The target is a transcription factor zinc-finger domain-containing protein from Betaproteobacteria.

Target sequence: MSIEIPTLAPCPKCNEREQISAALHPGTSYVQCDVCRHIGPELMPKRDMTRQQRQELLAAVIRAWNSLPR

Starting nanobody sequence: EVQLVESGGGLVKPGGSLRLSCAASGFTFSDVTTAWFRQAPGKEREFVSAITSSRIRFYADSVKGRFTISRDNAKNSLYLQMNSLRAEDTAVYYCAASLDDDGFVGRESDLDYWGQGTLVTVSS

All structures and binding changes here are computed predictions, not measurements.

## Design 1: F58I and R107F

At first pass, F58I with R107F is predicted to hurt binding. The binder's Phe58, in CDR2, lies against target Ala22, Leu24 and Leu58; the smaller isoleucine reaches only Leu24. In CDR3, Phe107 meets target Thr50, Arg51 and Arg54 but lacks arginine's hydrogen bond to the Met49 backbone. The binder shifts, and either loss could be responsible.

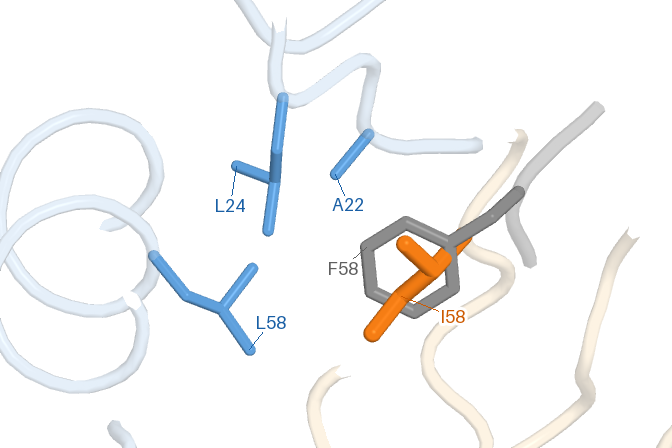
F58I beside target Ala22, Leu24 and Leu58, with the old side chain gray, the new one orange and target residues blue. Dashes in these pictures mark polar contacts in a single prediction; some don't hold up in repeat predictions, and the text doesn't count them.

## Design 2: R55K and S98N

The R55K, S98N variant is expected to bind about as well as the start. Binder position 55 makes no lasting contact either way. Asn98 only grazes target Arg51, to which serine hydrogen-bonds, but a new contact between binder Asp102 and target Gln55 may compensate. Neither mutation is kept.

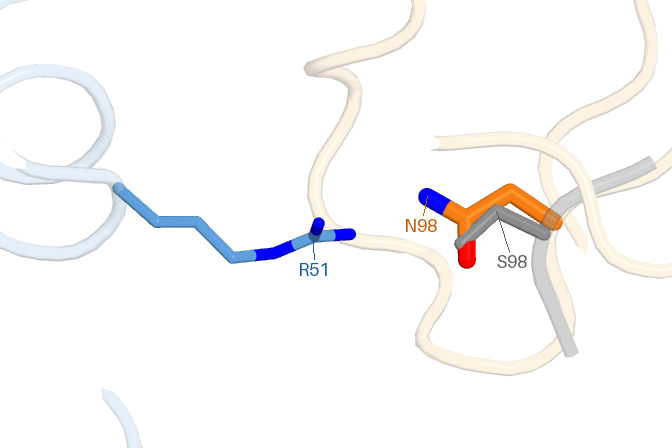
S98N beside target Arg51.

## Design 3: R55D and R107Y

With R55D and R107Y, the modelled hold on the target is looser. Binder Tyr107 still rests on target Arg54 but loses the hydrogen bond to the Met49 backbone. Binder Asp55 finds no stable partner, though its reversed charge could also matter. The start remains the best design so far.

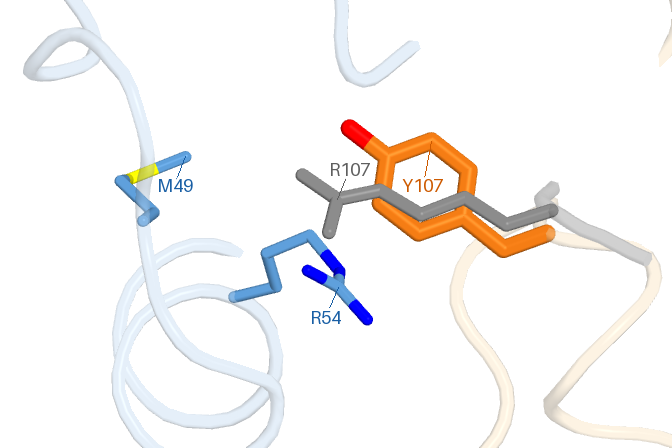
R107Y beside target Met49 and Arg54.

## Design 4: I56W and F58I

Swap in I56W and F58I, and predicted binding ends up far weaker. Binder Ile56 sits lightly among nonpolar target residues, including Leu8, Leu58 and Ile62. Tryptophan may be too bulky there, while F58I removes the neighboring ring. The variant cannot be placed reliably, so these reasons remain inferences.

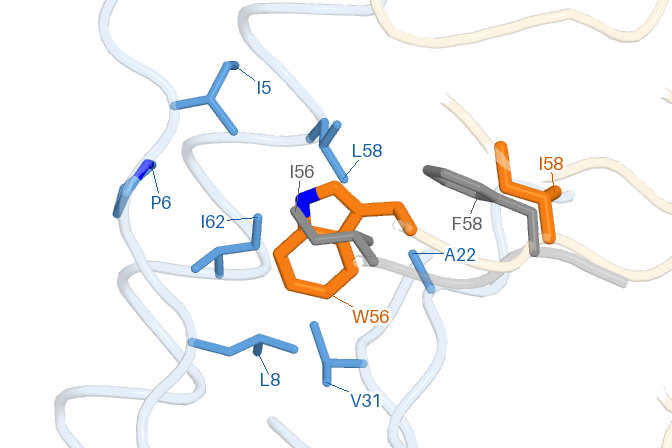
I56W and F58I near target Leu8, Ala22, Leu58 and Ile62.

## Design 5: F29I and F104N

F29I with F104N seems, in the prediction, to help binding. Binder position 104 gives up a nonpolar contact with target Leu24, and its new amide hydrogen-bonds to Arg54 and the Arg51 backbone, suggesting that a polar group suits this helix. Binder Arg55 and Arg57 gain salt bridges to target Glu18, while binder Asp110 loses its bridge to target Arg54. Position 29, in CDR1, stays out of contact, but an indirect contribution is possible. This becomes the best design so far, and both mutations carry forward.

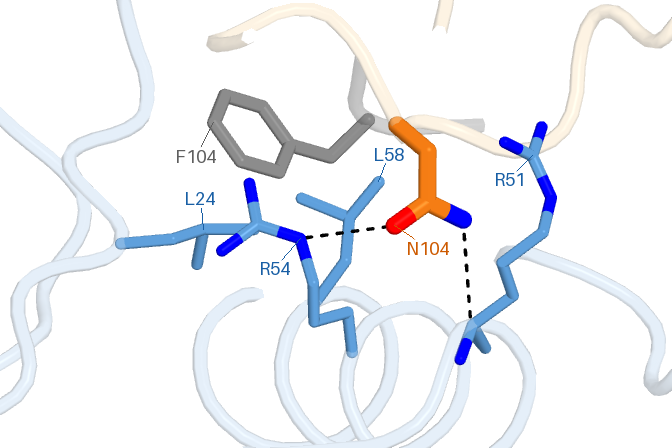
F104N among target Leu24, Arg51, Arg54 and Leu58.

## Design 6: I56L and R107D

The I56L, R107D variant is predicted to be less able to bind than design 5. Binder Leu56 adds contacts with target Ser21 and Ala22, and position 107 has no steady partner before or after. However, binder Asn104 loses its hydrogen bonds, and Asp100 its salt bridge to target Arg51. The added negative charge may unsettle an already acidic CDR3.

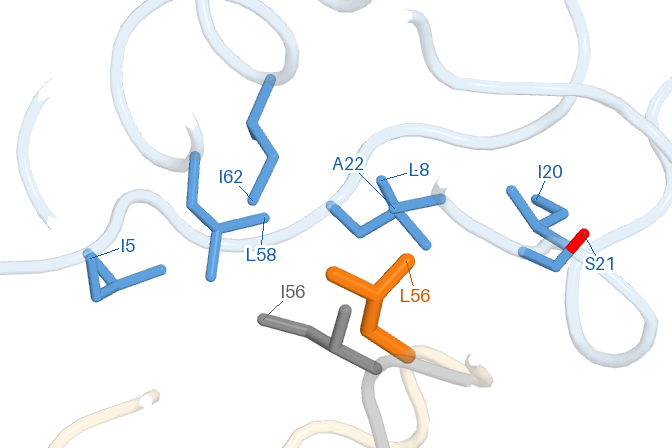
I56L among target Leu8, Ser21, Ala22, Leu58 and Ile62.

## Design 7: I56L and F58V

The computed effect of I56L with F58V is a looser hold. Binder Leu56 reaches further, adding target Ile20, Ser21, Ala22 and Val31, but binder Val58 retains only target Leu24. The binder shifts and its Asn104 loses its hydrogen bonds. Extra contact at position 56 apparently cannot offset these losses.

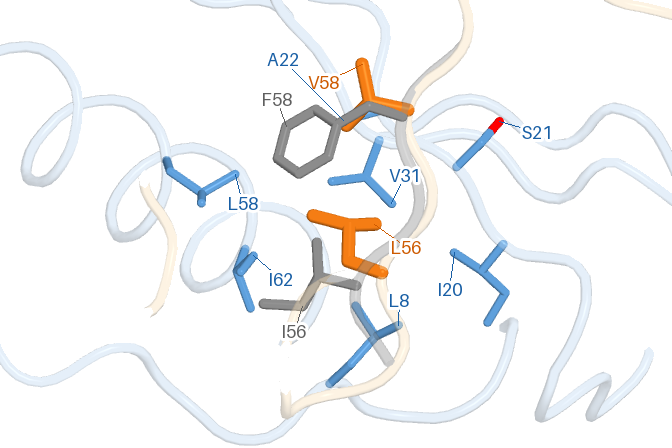
I56L and F58V near target Ile20, Ser21, Ala22, Val31 and Leu58.

## Design 8: R57M and F58I

Introduce R57M and F58I, and the nanobody is predicted to be a much weaker binder, with no dependable placement. Its Arg57 normally forms a salt bridge with target Glu18 and hydrogen-bonds to that residue's backbone. Methionine's uncharged side chain can do neither, and losing the binder's Phe58 ring probably compounds the damage.

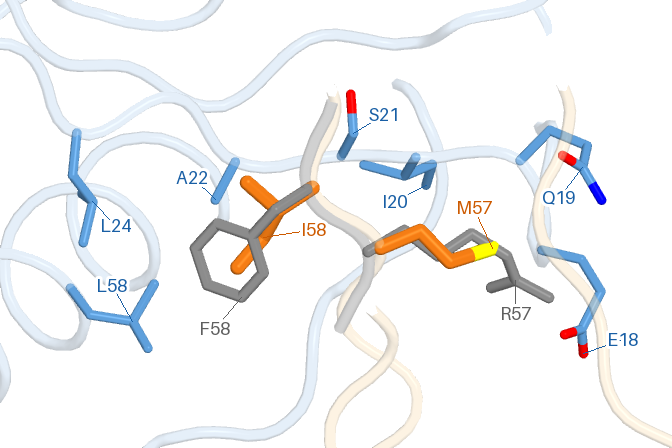
R57M and F58I, laid onto the earlier design's pose, near target Glu18, Ser21, Ala22, Leu24 and Leu58.

## Design 9: R55H and G103F

R55H with G103F appears to hurt modelled binding badly. Histidine, shorter and mostly neutral, is unlikely to preserve binder Arg55's salt bridge to target Glu18. Binder Gly103 just brushes target Arg54 and Leu58, where a ring may not fit. The new complex is too uncertain to separate these explanations.

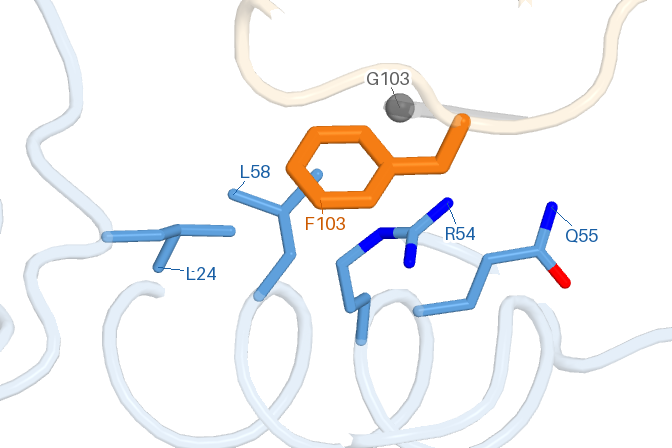
G103F near target Leu24, Arg54, Gln55 and Leu58.

## Design 10: Y59E and D100H

The Y59E, D100H variant is expected to be far less able to bind, and its position on the target is unresolved. In design 5, binder Tyr59 leans on target Ser21, and binder Asp100 pairs with target Arg51. The mutations remove an aromatic surface and a complementary charge, either of which could matter.

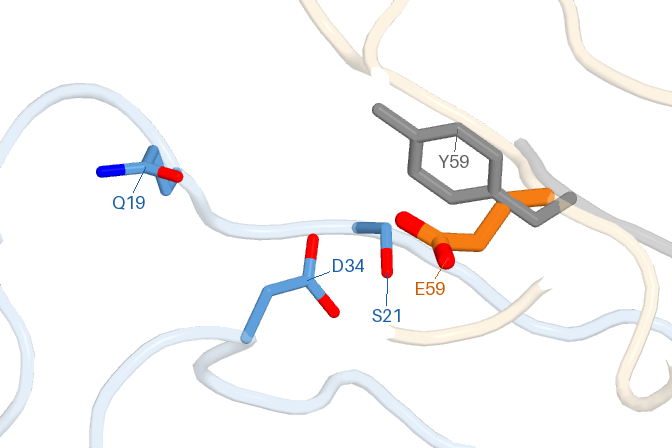
Y59E near target Gln19, Ser21 and Asp34.

## Design 11: F58I and G103A

With F58I and G103A, the predicted hold is far looser, and no trustworthy arrangement emerges. The binder again loses the ring that covers target Ala22, Leu24 and Leu58. Alanine adds only a methyl group, but may restrict a CDR3 bend that glycine allows.

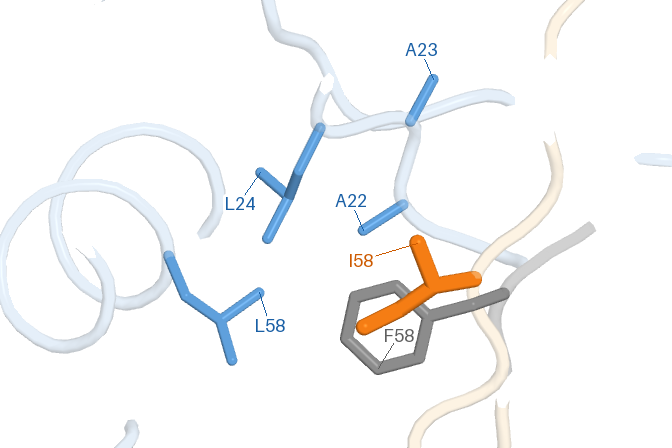
F58I beside target Ala22, Ala23, Leu24 and Leu58.

## Design 12: R57Q and N104F

Substitute R57Q and N104F, and computed binding becomes far weaker, leaving the new contacts uncertain. Glutamine lacks the charge that pairs binder Arg57 with target Glu18, and phenylalanine cannot reproduce binder Asn104's hydrogen bonds. Because the starting design docks with Phe104, suspicion falls on R57Q or the combination.

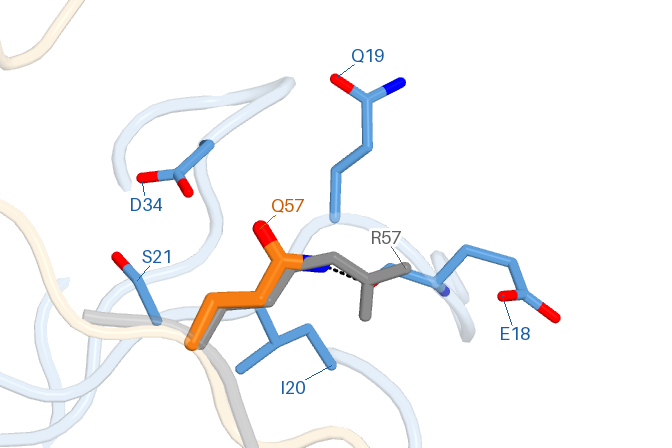
R57Q near target Glu18, Gln19, Ile20, Ser21 and Asp34.

## Design 13: F58Y and G103D

F58Y with G103D is predicted to hurt binding severely, and the binder finds no convincing position. Tyrosine keeps the ring but brings a hydroxyl to the nonpolar patch around target Leu24 and Leu58. Aspartate might complement target Arg54, yet could crowd or distort CDR3. Design 5 remains the best design so far.

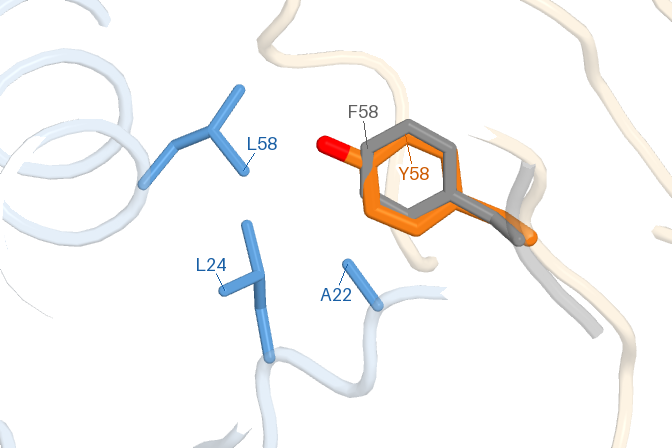
F58Y beside target Ala22, Leu24 and Leu58.

## Design 14: T52L and S54N

The T52L, S54N variant is predicted to be far better able to bind. Neither original CDR2 residue holds a steady contact. Now binder Leu52 lightly meets target Leu58, and binder Asn54, longer than serine, hydrogen-bonds to the backbone of target Pro6.

Nearby, binder Arg55 gains hydrogen bonds to the target backbone at Leu8 and Arg17, while binder Ile56 exchanges target Leu58 and Ile62 for Ile20. The whole loop seems better seated, although neither mutation can be credited alone. Both carry forward in the new best design so far.

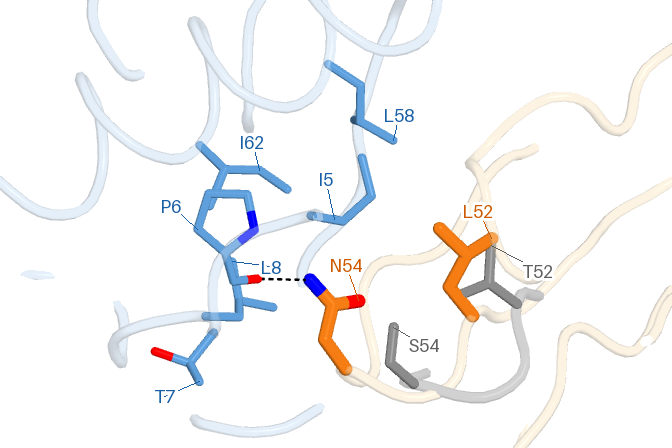
S54N and T52L near target Ile5, Pro6, Leu8 and Leu58.

## Design 15: R55G and F58V

R55G and F58V make the modelled hold much looser than in design 14. Glycine forfeits binder Arg55's hydrogen bonds and its salt bridge to target Glu18. The binder shifts, and its Asn54 switches from target Pro6 to Ile5. Binder Val58 keeps phenylalanine's partners here, so the missing arginine may be the larger cost.

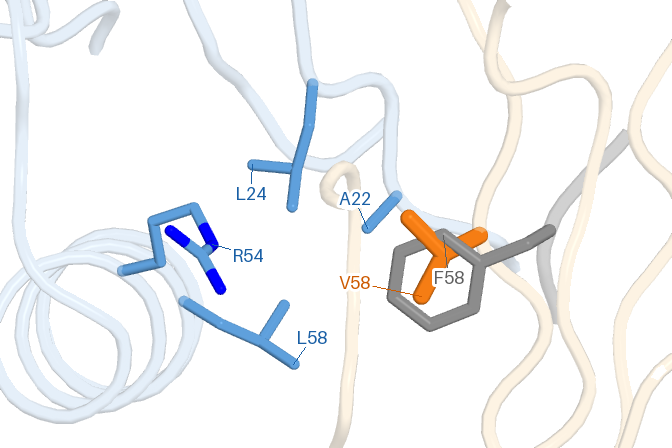
F58V among target Ala22, Leu24, Arg54 and Leu58.

## Design 16: L52I and R57K

Swap in L52I and R57K, and the expected result is a far weaker binder. Binder Ile52 still skims target Leu58. Binder Lys57 retains contact with target Ser21 and backbone pairing with Ala22, but loses Glu18, Gln19 and Ile20; binder Arg55 also loses its salt bridge. Positive charge alone seems insufficient, perhaps because lysine lacks arginine's broad hydrogen-bonding group, though L52I may contribute.

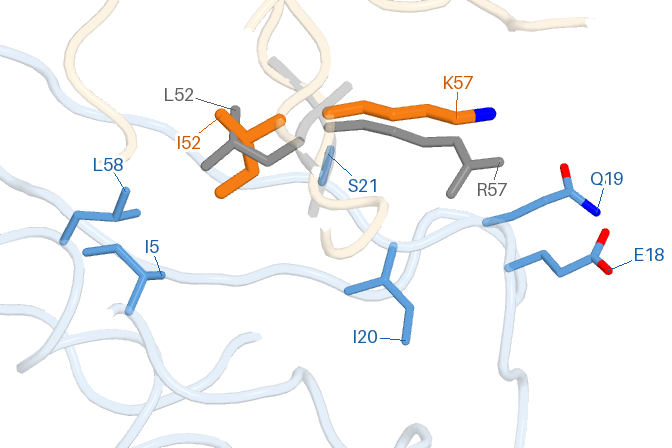
R57K and L52I near target Ile5, Glu18, Gln19, Ile20, Ser21 and Leu58.

## What the target wants

The best design overall is design 14, which carries F29I, T52L, S54N and F104N and is predicted to bind far better than the start.

Final sequence: EVQLVESGGGLVKPGGSLRLSCAASGFTISDVTTAWFRQAPGKEREFVSAILSNRIRFYADSVKGRFTISRDNAKNSLYLQMNSLRAEDTAVYYCAASLDDDGNVGRESDLDYWGQGTLVTVSS

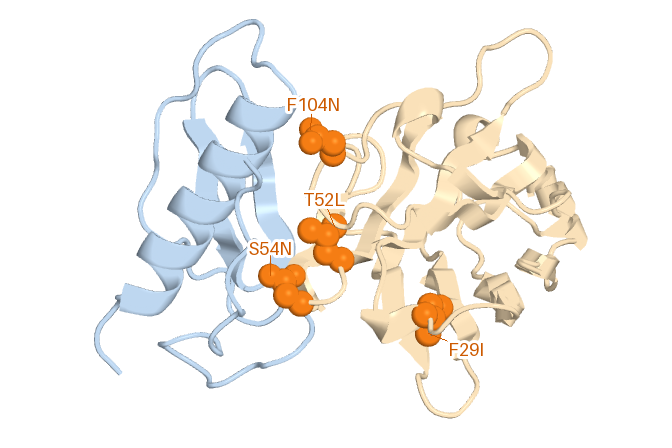
The final complex, with the target pale blue, the binder pale orange and side chains that differ from the start as orange spheres.

The predictions favor an interface led by CDR2: Asn54 bonding to the target backbone, Arg55 and Arg57 pairing with target Glu18, and Ile56, Phe58 and Tyr59 covering the target strand from Ile20 to Leu24. Binder Leu52 adds a light nonpolar touch. In CDR3, they favor polar Asn104 and acidic Asp100, Asp102 and Asp110 around target Arg51.

They disfavor replacing the binder's Arg57, even with lysine, or its Phe58, even with tyrosine. Changing Ile56, enlarging Gly103 and removing the charge of Arg55 also accompany weaker predicted binding. Because every mutation is tested with a partner, these preferences for individual positions remain inferences.